Interviewer: A lone tyrosine stands out at this site on a bacterial excisionase, in a loop between a glycine and a histidine. The binder is a nanobody, numbered sequentially rather than by an antibody scheme.

The target sequence is: MLEWVTIQKLAGESGYTVAALRAKISRGDFIEGYHWRKSRDGRVQFKIEAYNEWVSGERLELKSVATA

The starting nanobody is: QVQLQESGGGLVQAGGSLRLSCAASGNTSSIIVVGWYRQAPGKERELVASITSDGETHYADSVKGRFTISRDNAKNTVYLQMNSLKPEDTAVYYCAAFARVPSPRNPGRRVLYRYWGQGTQVTVSS

Predicted structure:
């Protein structure tokens, strides 16, 4: 069973368009090296587990305050 | 918990260079990715560059060849070297760290926490 799928397969399974998934990459919603990476032939591959974590919505946004 | 301290922003002439720094403290071993983001007035925030814990880098098309992200593991610091700056690079730049930890509600699952720095203004004059 594959743990990684092309962006086209993910679009087909998730219901997002390929363009929508690429836009989420550009905005930084999907993180290279965690949600996706390029295979040796240069294709974008998504880790299914990481995508499912994104869908679950268990993400906390925390503001870190740095002293200048 | 992760704390981020940014530095290096400022005013620079077009064609000039700046180096941004993002120093991390706290639970830094859980960090899997550090990214630099930017947001100009009236625009959506965009990812500029990211670096994974194993050293893989990613760049937005608009900065490829001009910006370089790097990491000093001994200092827990990520740098963004910005060369050949253009007025369109003017924005508030934010460092973000992404940490993956077991979910407290469902311990068999992993969750991704995102920590933001305060933001630093970069202004490129023509």
């Amino acid at each position: 069973m594959l743990e990684w799928v092309t962006i086209q397969k993910l679009a087909g399974e998730s219901g997002y368009t390929v363009a929508a998934l690429r836009a989420k990459i550009s905005r930084g919603d999907f993180i290279e090296g965690y949600h996706w990476r390029k295979s040796r032939d240069g294709r974008v591959q998504f880790k299914i587990e990481a995508y499912n974590e994104w869908v679950s919505g268990e993400r906390l946004e925390l503001k870190s305050v740095a002293t200048a | 918990q992760v704390q981020l301290q940014e530095s290096g922003g400022g005013l620079v002439q077009a064609g000039g260079s700046l180096r941004l720094s993002c120093a991390a403290s706290g639970n830094t071993s859980s960090i899997i990715v550090v990214g630099w983001y930017r947001q100009a007035p009236g625009k959506e925030r965009e990812l500029v560059a990211s670096i994974t814990s194993d050293g893989e880098t990613h760049y937005a098309d608009s900065v490829k060849g001009r910006f370089t992200i790097s990491r000093d593991n001994a200092k827990n610091t990520v740098y963004l070297q910005m060369n050949s700056l253009k007025p369109e690079d003017t924005a508030v730049y934010y460092c973000a760290a992404f940490a993956r930890v077991p979910s407290p509600r469902n311990p068999g699952r992993r969750v991704l926490y995102r920590y933001w720095g305060q933001g630093t203004q970069v202004t490129v004059s023509s």

How are replacements in the binder judged?

Designer: Structures and outcomes alike are computed, with nothing measured in a lab. Each variant is compared with its parent, the best design so far.

Interviewer: I'd welcome your opinion on whether Glu56Val, in CDR2, pushes affinity up or down.

Designer: Up, by a large predicted margin, so this becomes the parent. The starting design has no reliable placement, whereas this variant settles with Val56 against the target's Glu32 and Gly33. Removing a negative charge beside that glutamate plausibly relieves repulsion, and valine can cover the glycine's exposed backbone.

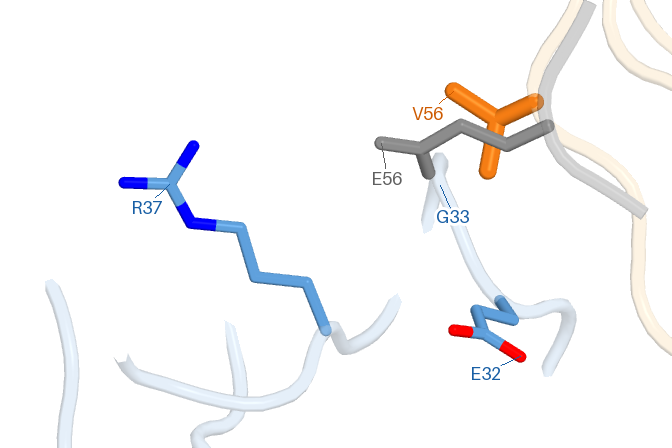
Glu56Val beside target Glu32, Gly33 and Arg37, with the old side chain gray, the new one orange and target residues blue. These views use one predicted model apiece and draw its polar contacts as dashes; some don't hold up in repeat predictions, and the text doesn't count them.

Interviewer: Is Thr52Asp in CDR2, with Arg100Leu in CDR3, likely to strengthen binding?

Designer: No, it is predicted to weaken it greatly, leaving no dependable pose. In the parent, Thr52 rests on target Gly33, while Arg100 hydrogen-bonds to target Tyr34 and forms a salt bridge with target Glu53. Leucine can make neither polar interaction, and aspartate brings negative charge toward an acidic loop. Either could be responsible.

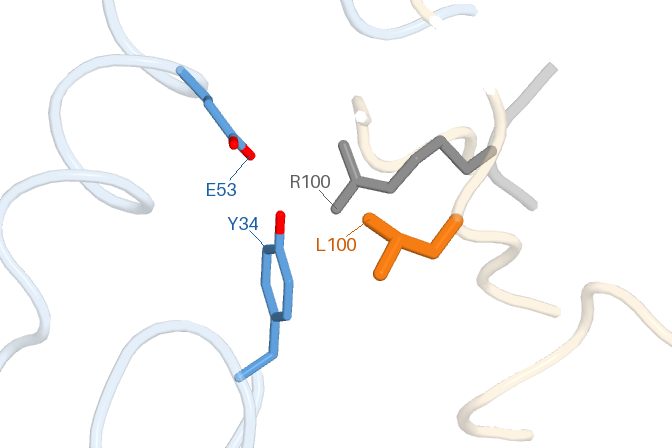
Arg100Leu with target Tyr34 and Glu53.

Interviewer: Relative to the parent, would Arg110Lys and Leu112Val, both in CDR3, be expected to raise or lower binding?

Designer: Raise it, the prediction says, and both carry forward. Arg110 has no stable partner, while lysine grazes target Glu53. Leu112 lies against target Tyr34, while valine brushes the target's Tyr34, Glu53 and Leu60. Binder Ser50 also gains contact with target Ile31, so less bulk may let the nanobody sit closer.

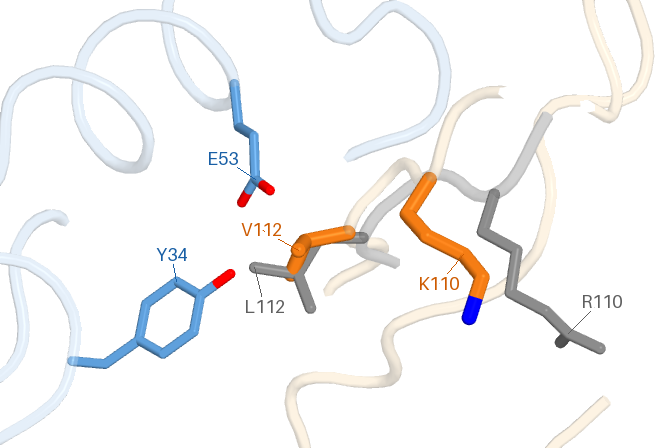
Leu112Val and Arg110Lys near target Tyr34 and Glu53.

Interviewer: Does Val33Ala in CDR1, with Tyr115Gln in CDR3, push affinity up or down?

Designer: Up, as modelled, giving a new parent. Position 33 loosens its contact with target Ile31, and position 115 goes from lying against target Leu62 and Ser64 to skimming the serine. Binder Leu4, Tyr113 and Arg114 also lose contacts with that pair. Meanwhile, binder Phe98 gains target His35 and binder Val111 gains target Ser56, though binder Arg105 nears the like-charged target Arg59. The benefit may lie in this redistribution, but I can't assign it to either replacement.

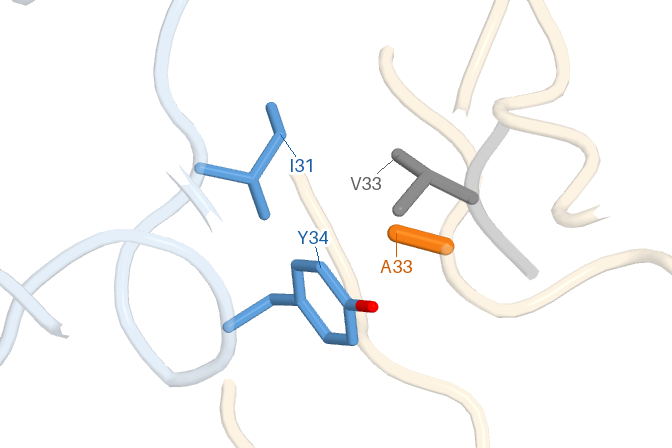
Val33Ala beside target Ile31 and Tyr34.

Interviewer: Are Ile32Arg in CDR1 and Ser50Arg in CDR2 likely to strengthen binding?

Designer: No, predicted binding falls sharply, and the nanobody has no clear placement. In the parent, Ile32 touches target Tyr34 and Ser50 touches target Ile31. Long, charged side chains probably fit poorly against these largely nonpolar partners, though one arginine alone might do the damage.

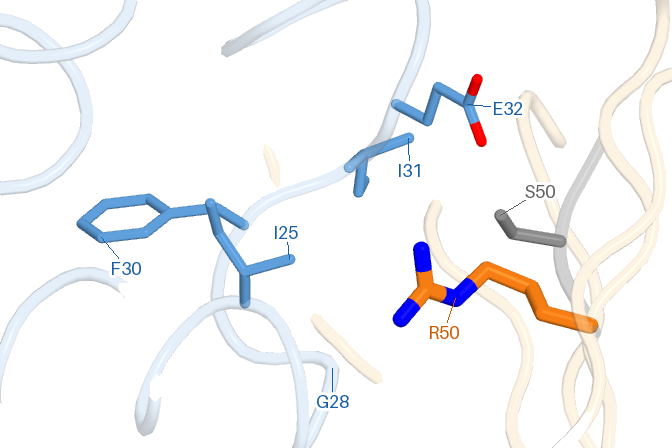
Ser50Arg among target Ile25, Gly28, Phe30, Ile31 and Glu32.

Interviewer: Would you expect Phe98Tyr and Tyr113Phe, in CDR3, to raise or lower binding?

Designer: Lower it, and steeply in the prediction. Tyr98 keeps target Ile31 and hydrogen-bonds to the backbone of target Gly28, but gives up target His35. Phe113 keeps target Leu60 and loses target Glu61. The salt bridge from binder Glu44 to target Arg27 also goes. Adding one hydroxyl and removing another seems to matter, though their effects aren't separated.

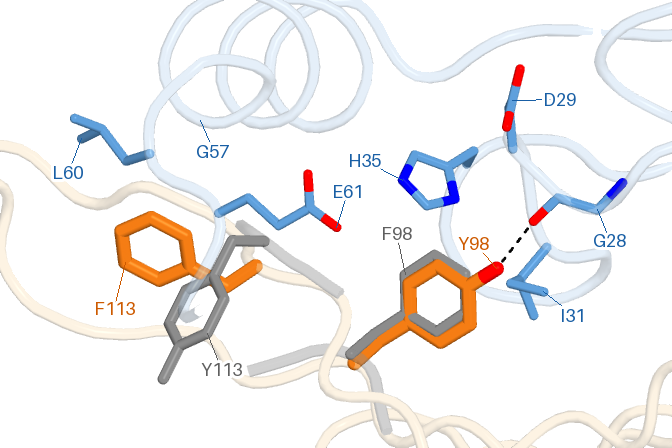
Phe98Tyr and Tyr113Phe with target Gly28, Ile31, His35, Leu60 and Glu61.

Interviewer: What's your opinion of Ile32Val with Val111Ala, in CDR1 and CDR3: affinity up or down?

Designer: Up, by prediction, and both are kept. Val32 still meets target Tyr34, and Ala111 keeps target Ser56 while releasing target Gly57. Binder Tyr113 now reaches that glycine and binder Lys110 settles onto target Glu53, although binder Glu44 loses its salt bridge. Smaller side chains may let CDR3 lie closer to the target's helix.

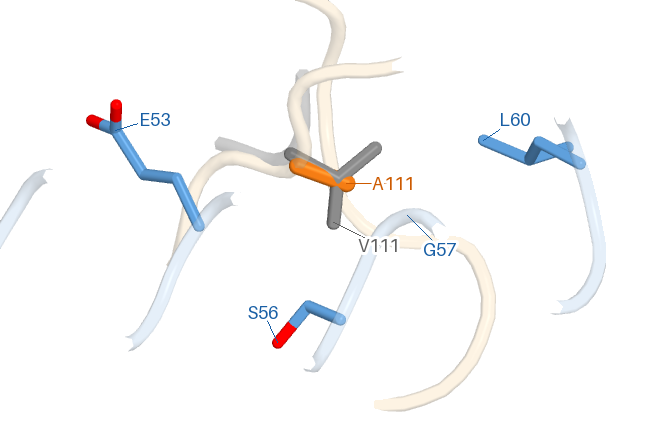
Val111Ala near target Glu53, Ser56, Gly57 and Leu60.

Interviewer: Is Val32Pro with Lys110Pro likely to strengthen binding?

Designer: No, it is predicted to be about neutral, so the parent stays. The prolines retain the contacts with target Tyr34 and Glu53 respectively, while binder Val112 loses target Tyr34 and binder Tyr113 loses target Gly57. Both loops apparently tolerate a rigid residue here.

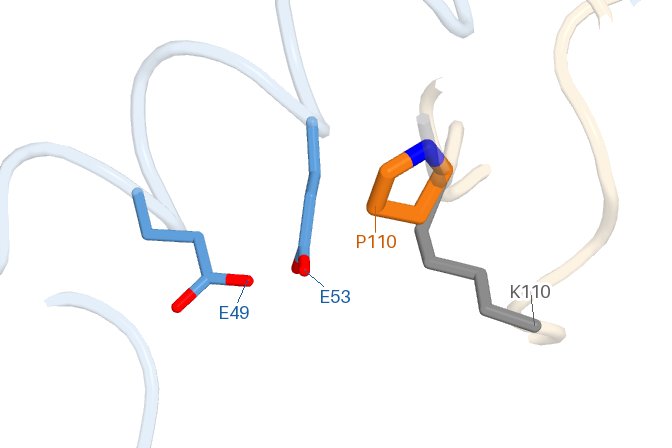
Lys110Pro with target Glu49 and Glu53.

Interviewer: Relative to the parent, would Phe98Trp and Tyr113Ser raise or lower binding?

Designer: Lower it, by a wide computed margin. Trp98 keeps target Ile31 but trades the target's His35 for Asp29 and Trp54. Tyr113 spans target Gly57, Leu60, Glu61 and Ser64, whereas serine reaches only the glycine. Binder Arg100 also loses its salt bridges to target Glu49 and Glu53. Crowding at 98, lost coverage at 113, or both could explain it.

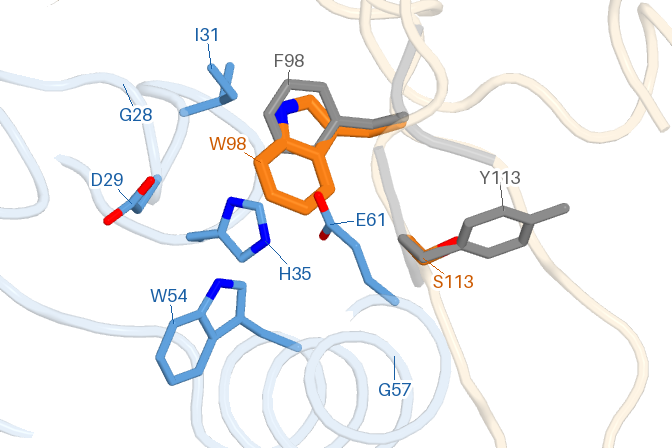
Phe98Trp and Tyr113Ser with target Asp29, Ile31, His35, Trp54, Gly57 and Glu61.

Interviewer: Which way do Thr52Lys in CDR2 and Val101Leu in CDR3 push affinity?

Designer: Far down in the prediction, with no trustworthy pose. The parent's Thr52 sits against target Gly33, and its Val101 only grazes target Leu60. Both replacements add bulk, and I suspect there is little room beside the glycine, but this pair alone can't establish that.

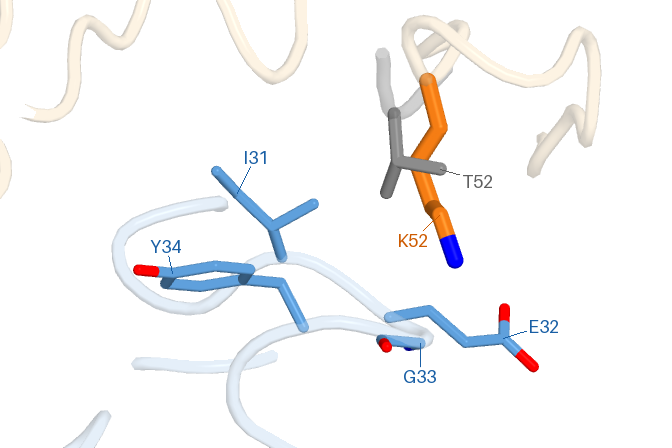
Thr52Lys beside target Ile31, Glu32, Gly33 and Tyr34.

Interviewer: Is Lys110Arg alone likely to strengthen binding?

Designer: No, predicted binding is about the same, and the parent stays. Either positive side chain lies against target Glu53. Binder Glu44 regains its salt bridge with target Arg27 without evident benefit.

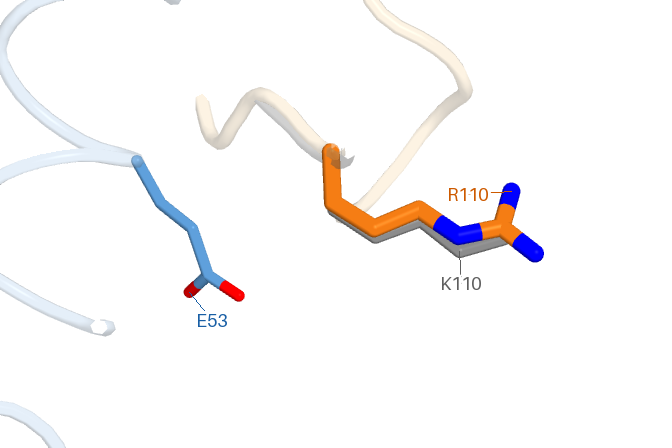
Lys110Arg next to target Glu53.

Interviewer: Would Lys110Arg together with Val112Leu be expected to raise or lower binding?

Designer: Lower it, according to the prediction. Since Lys110Arg alone is neutral, leucine is the likely cause. Like valine, it contacts target Tyr34 and Glu53 and makes a backbone hydrogen bond with the latter. Elsewhere, however, binder Phe98, Tyr113 and Arg114 lose contacts with target His35, Gly57 and Ser64 respectively. The extra carbon may prop CDR3 away from the surface.

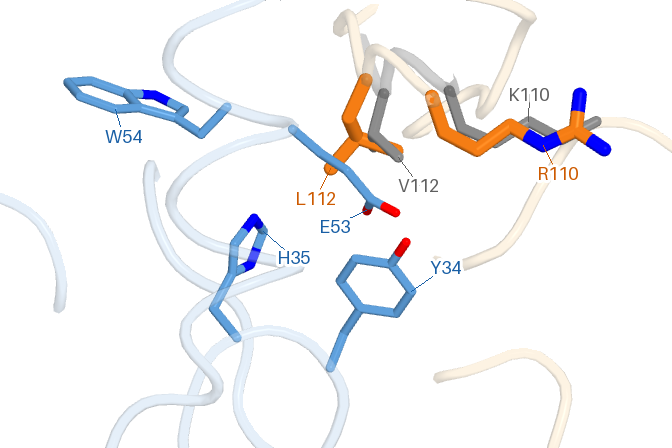
Val112Leu and Lys110Arg with target Tyr34, His35, Glu53 and Trp54.

Interviewer: I'd welcome your view on Phe98Val with Arg100His: up or down?

Designer: Down, with a large predicted loss. Val98 scarcely reaches target Ile31 and misses target His35. His100 contacts and hydrogen-bonds to target Tyr34, in place of arginine's salt bridges to target Glu49 and Glu53. The nanobody shifts, and its Pro104, Lys110 and Ala111 lose their helical partners. Histidine is shorter and mostly uncharged, so it probably anchors less well, though the missing phenyl ring may matter too.

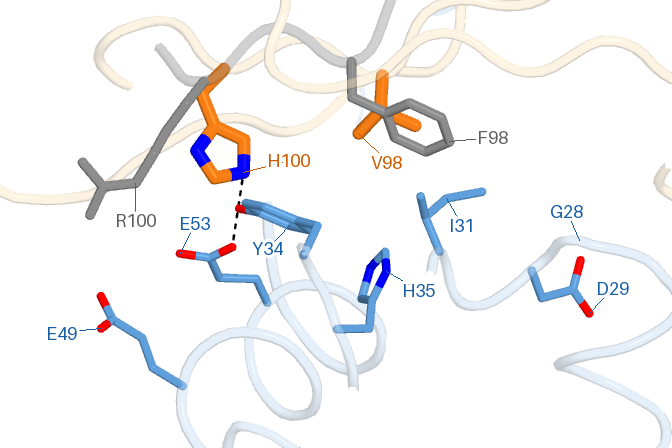
Arg100His and Phe98Val with target Ile31, Tyr34, His35, Glu49 and Glu53.

Interviewer: Are Arg100Tyr and Arg114Leu, both in CDR3, likely to strengthen binding?

Designer: No, binding is expected to be much weaker. Tyr100 finds no lasting partner in place of those salt bridges. Arg114 pairs with target Asp29 and Glu61 and hydrogen-bonds to the backbone of target Gly28, whereas leucine merely brushes target Leu62. The nanobody moves, again losing those helical contacts. Removing two positive charges probably suits this acidic surface poorly.

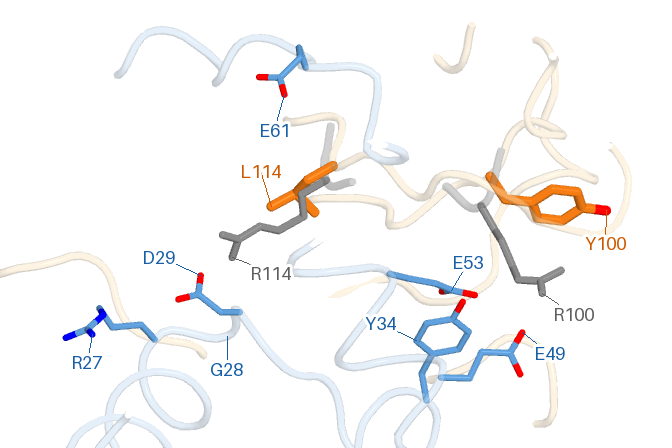
Arg114Leu and Arg100Tyr with target Gly28, Asp29, Tyr34, Glu49, Glu53 and Glu61.

Interviewer: Relative to the parent, would Ser50Asp with Arg114Leu raise or lower binding?

Designer: Lower it greatly, as computed. Asp50 touches target Ile31 as serine does, but Leu114 retains only a backbone hydrogen bond to target Glu61. Binder His58 loses its hydrogen bond to target Glu32, and binder Phe98 leaves target His35. Both replacements make the binder more negative near target acids, so both may contribute.

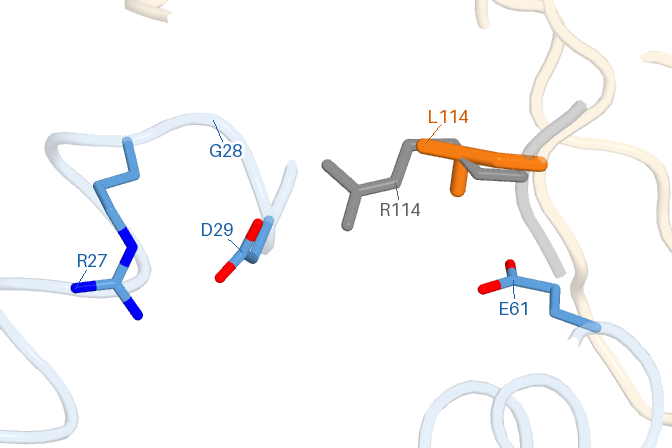
Arg114Leu near target Arg27, Gly28, Asp29 and Glu61.

Interviewer: Does Thr52Lys by itself push affinity up or down?

Designer: Down, and the modelled drop is large. Lysine keeps target Gly33, adds a hydrogen bond to its backbone and reaches target Ile31. Binder Glu44 and Arg45 gain salt bridges to target Arg27 and Asp29, though the two arginines come close. Yet binder Val56 loses target Glu32 and Gly33, and binder His58 loses target Trp36. Lysine seems to gain contacts by displacing its CDR2 neighbours, which could also account for the result with Val101Leu.

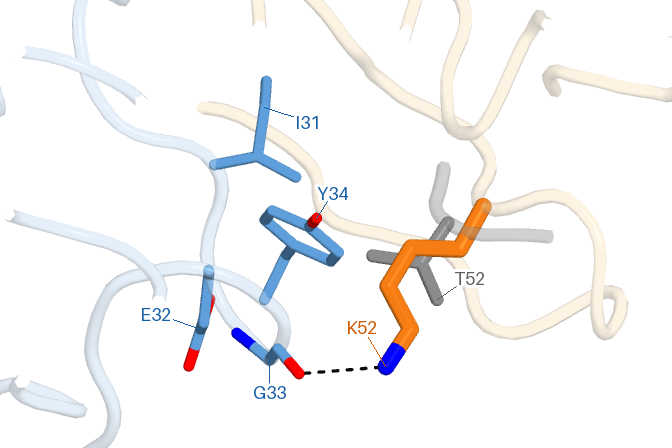
Thr52Lys with target Ile31, Glu32, Gly33 and Tyr34.

Interviewer: Which design comes out best overall?

Designer: The one carrying Ile32Val, Val33Ala, Glu56Val, Arg110Lys, Val111Ala, Leu112Val and Tyr115Gln. It is predicted to bind far better than the start, with a confidently modelled interface.

Its sequence is: QVQLQESGGGLVQAGGSLRLSCAASGNTSSIVAVGWYRQAPGKERELVASITSDGVTHYADSVKGRFTISRDNAKNTVYLQMNSLKPEDTAVYYCAAFARVPSPRNPGRKAVYRQWGQGTQVTVSS

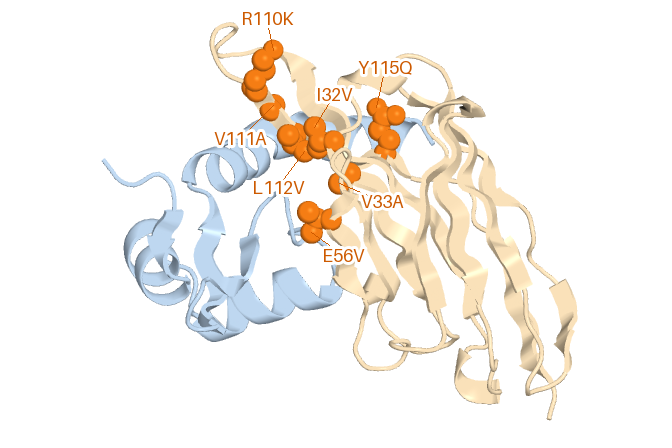
The whole final complex, with the target pale blue, the binder pale orange and side chains that differ from the start as orange spheres.

Interviewer: So what does this target want from a binder?

Designer: Against the target's loop from Ile31 to Tyr34, the predictions favor compact, uncharged side chains: the binder's Val32, Ser50, Thr52 and Val56. The clearest evidence, from single replacements, is for valine over glutamate at 56 and threonine over lysine at 52.

In CDR3, they favor Arg100 facing target Glu49 and Glu53, Arg114 facing target Asp29 and Glu61, Phe98 on target Ile31 and His35, and Tyr113 along the helical surface, although those preferences rest on paired replacements. Valine appears to suit 112 better than leucine, while 110 accepts lysine, arginine or apparently proline.

They argue against removing the arginines at 100 and 114, placing acids beside the target's acidic loop, and adding bulk that gains a local contact at its neighbours' expense.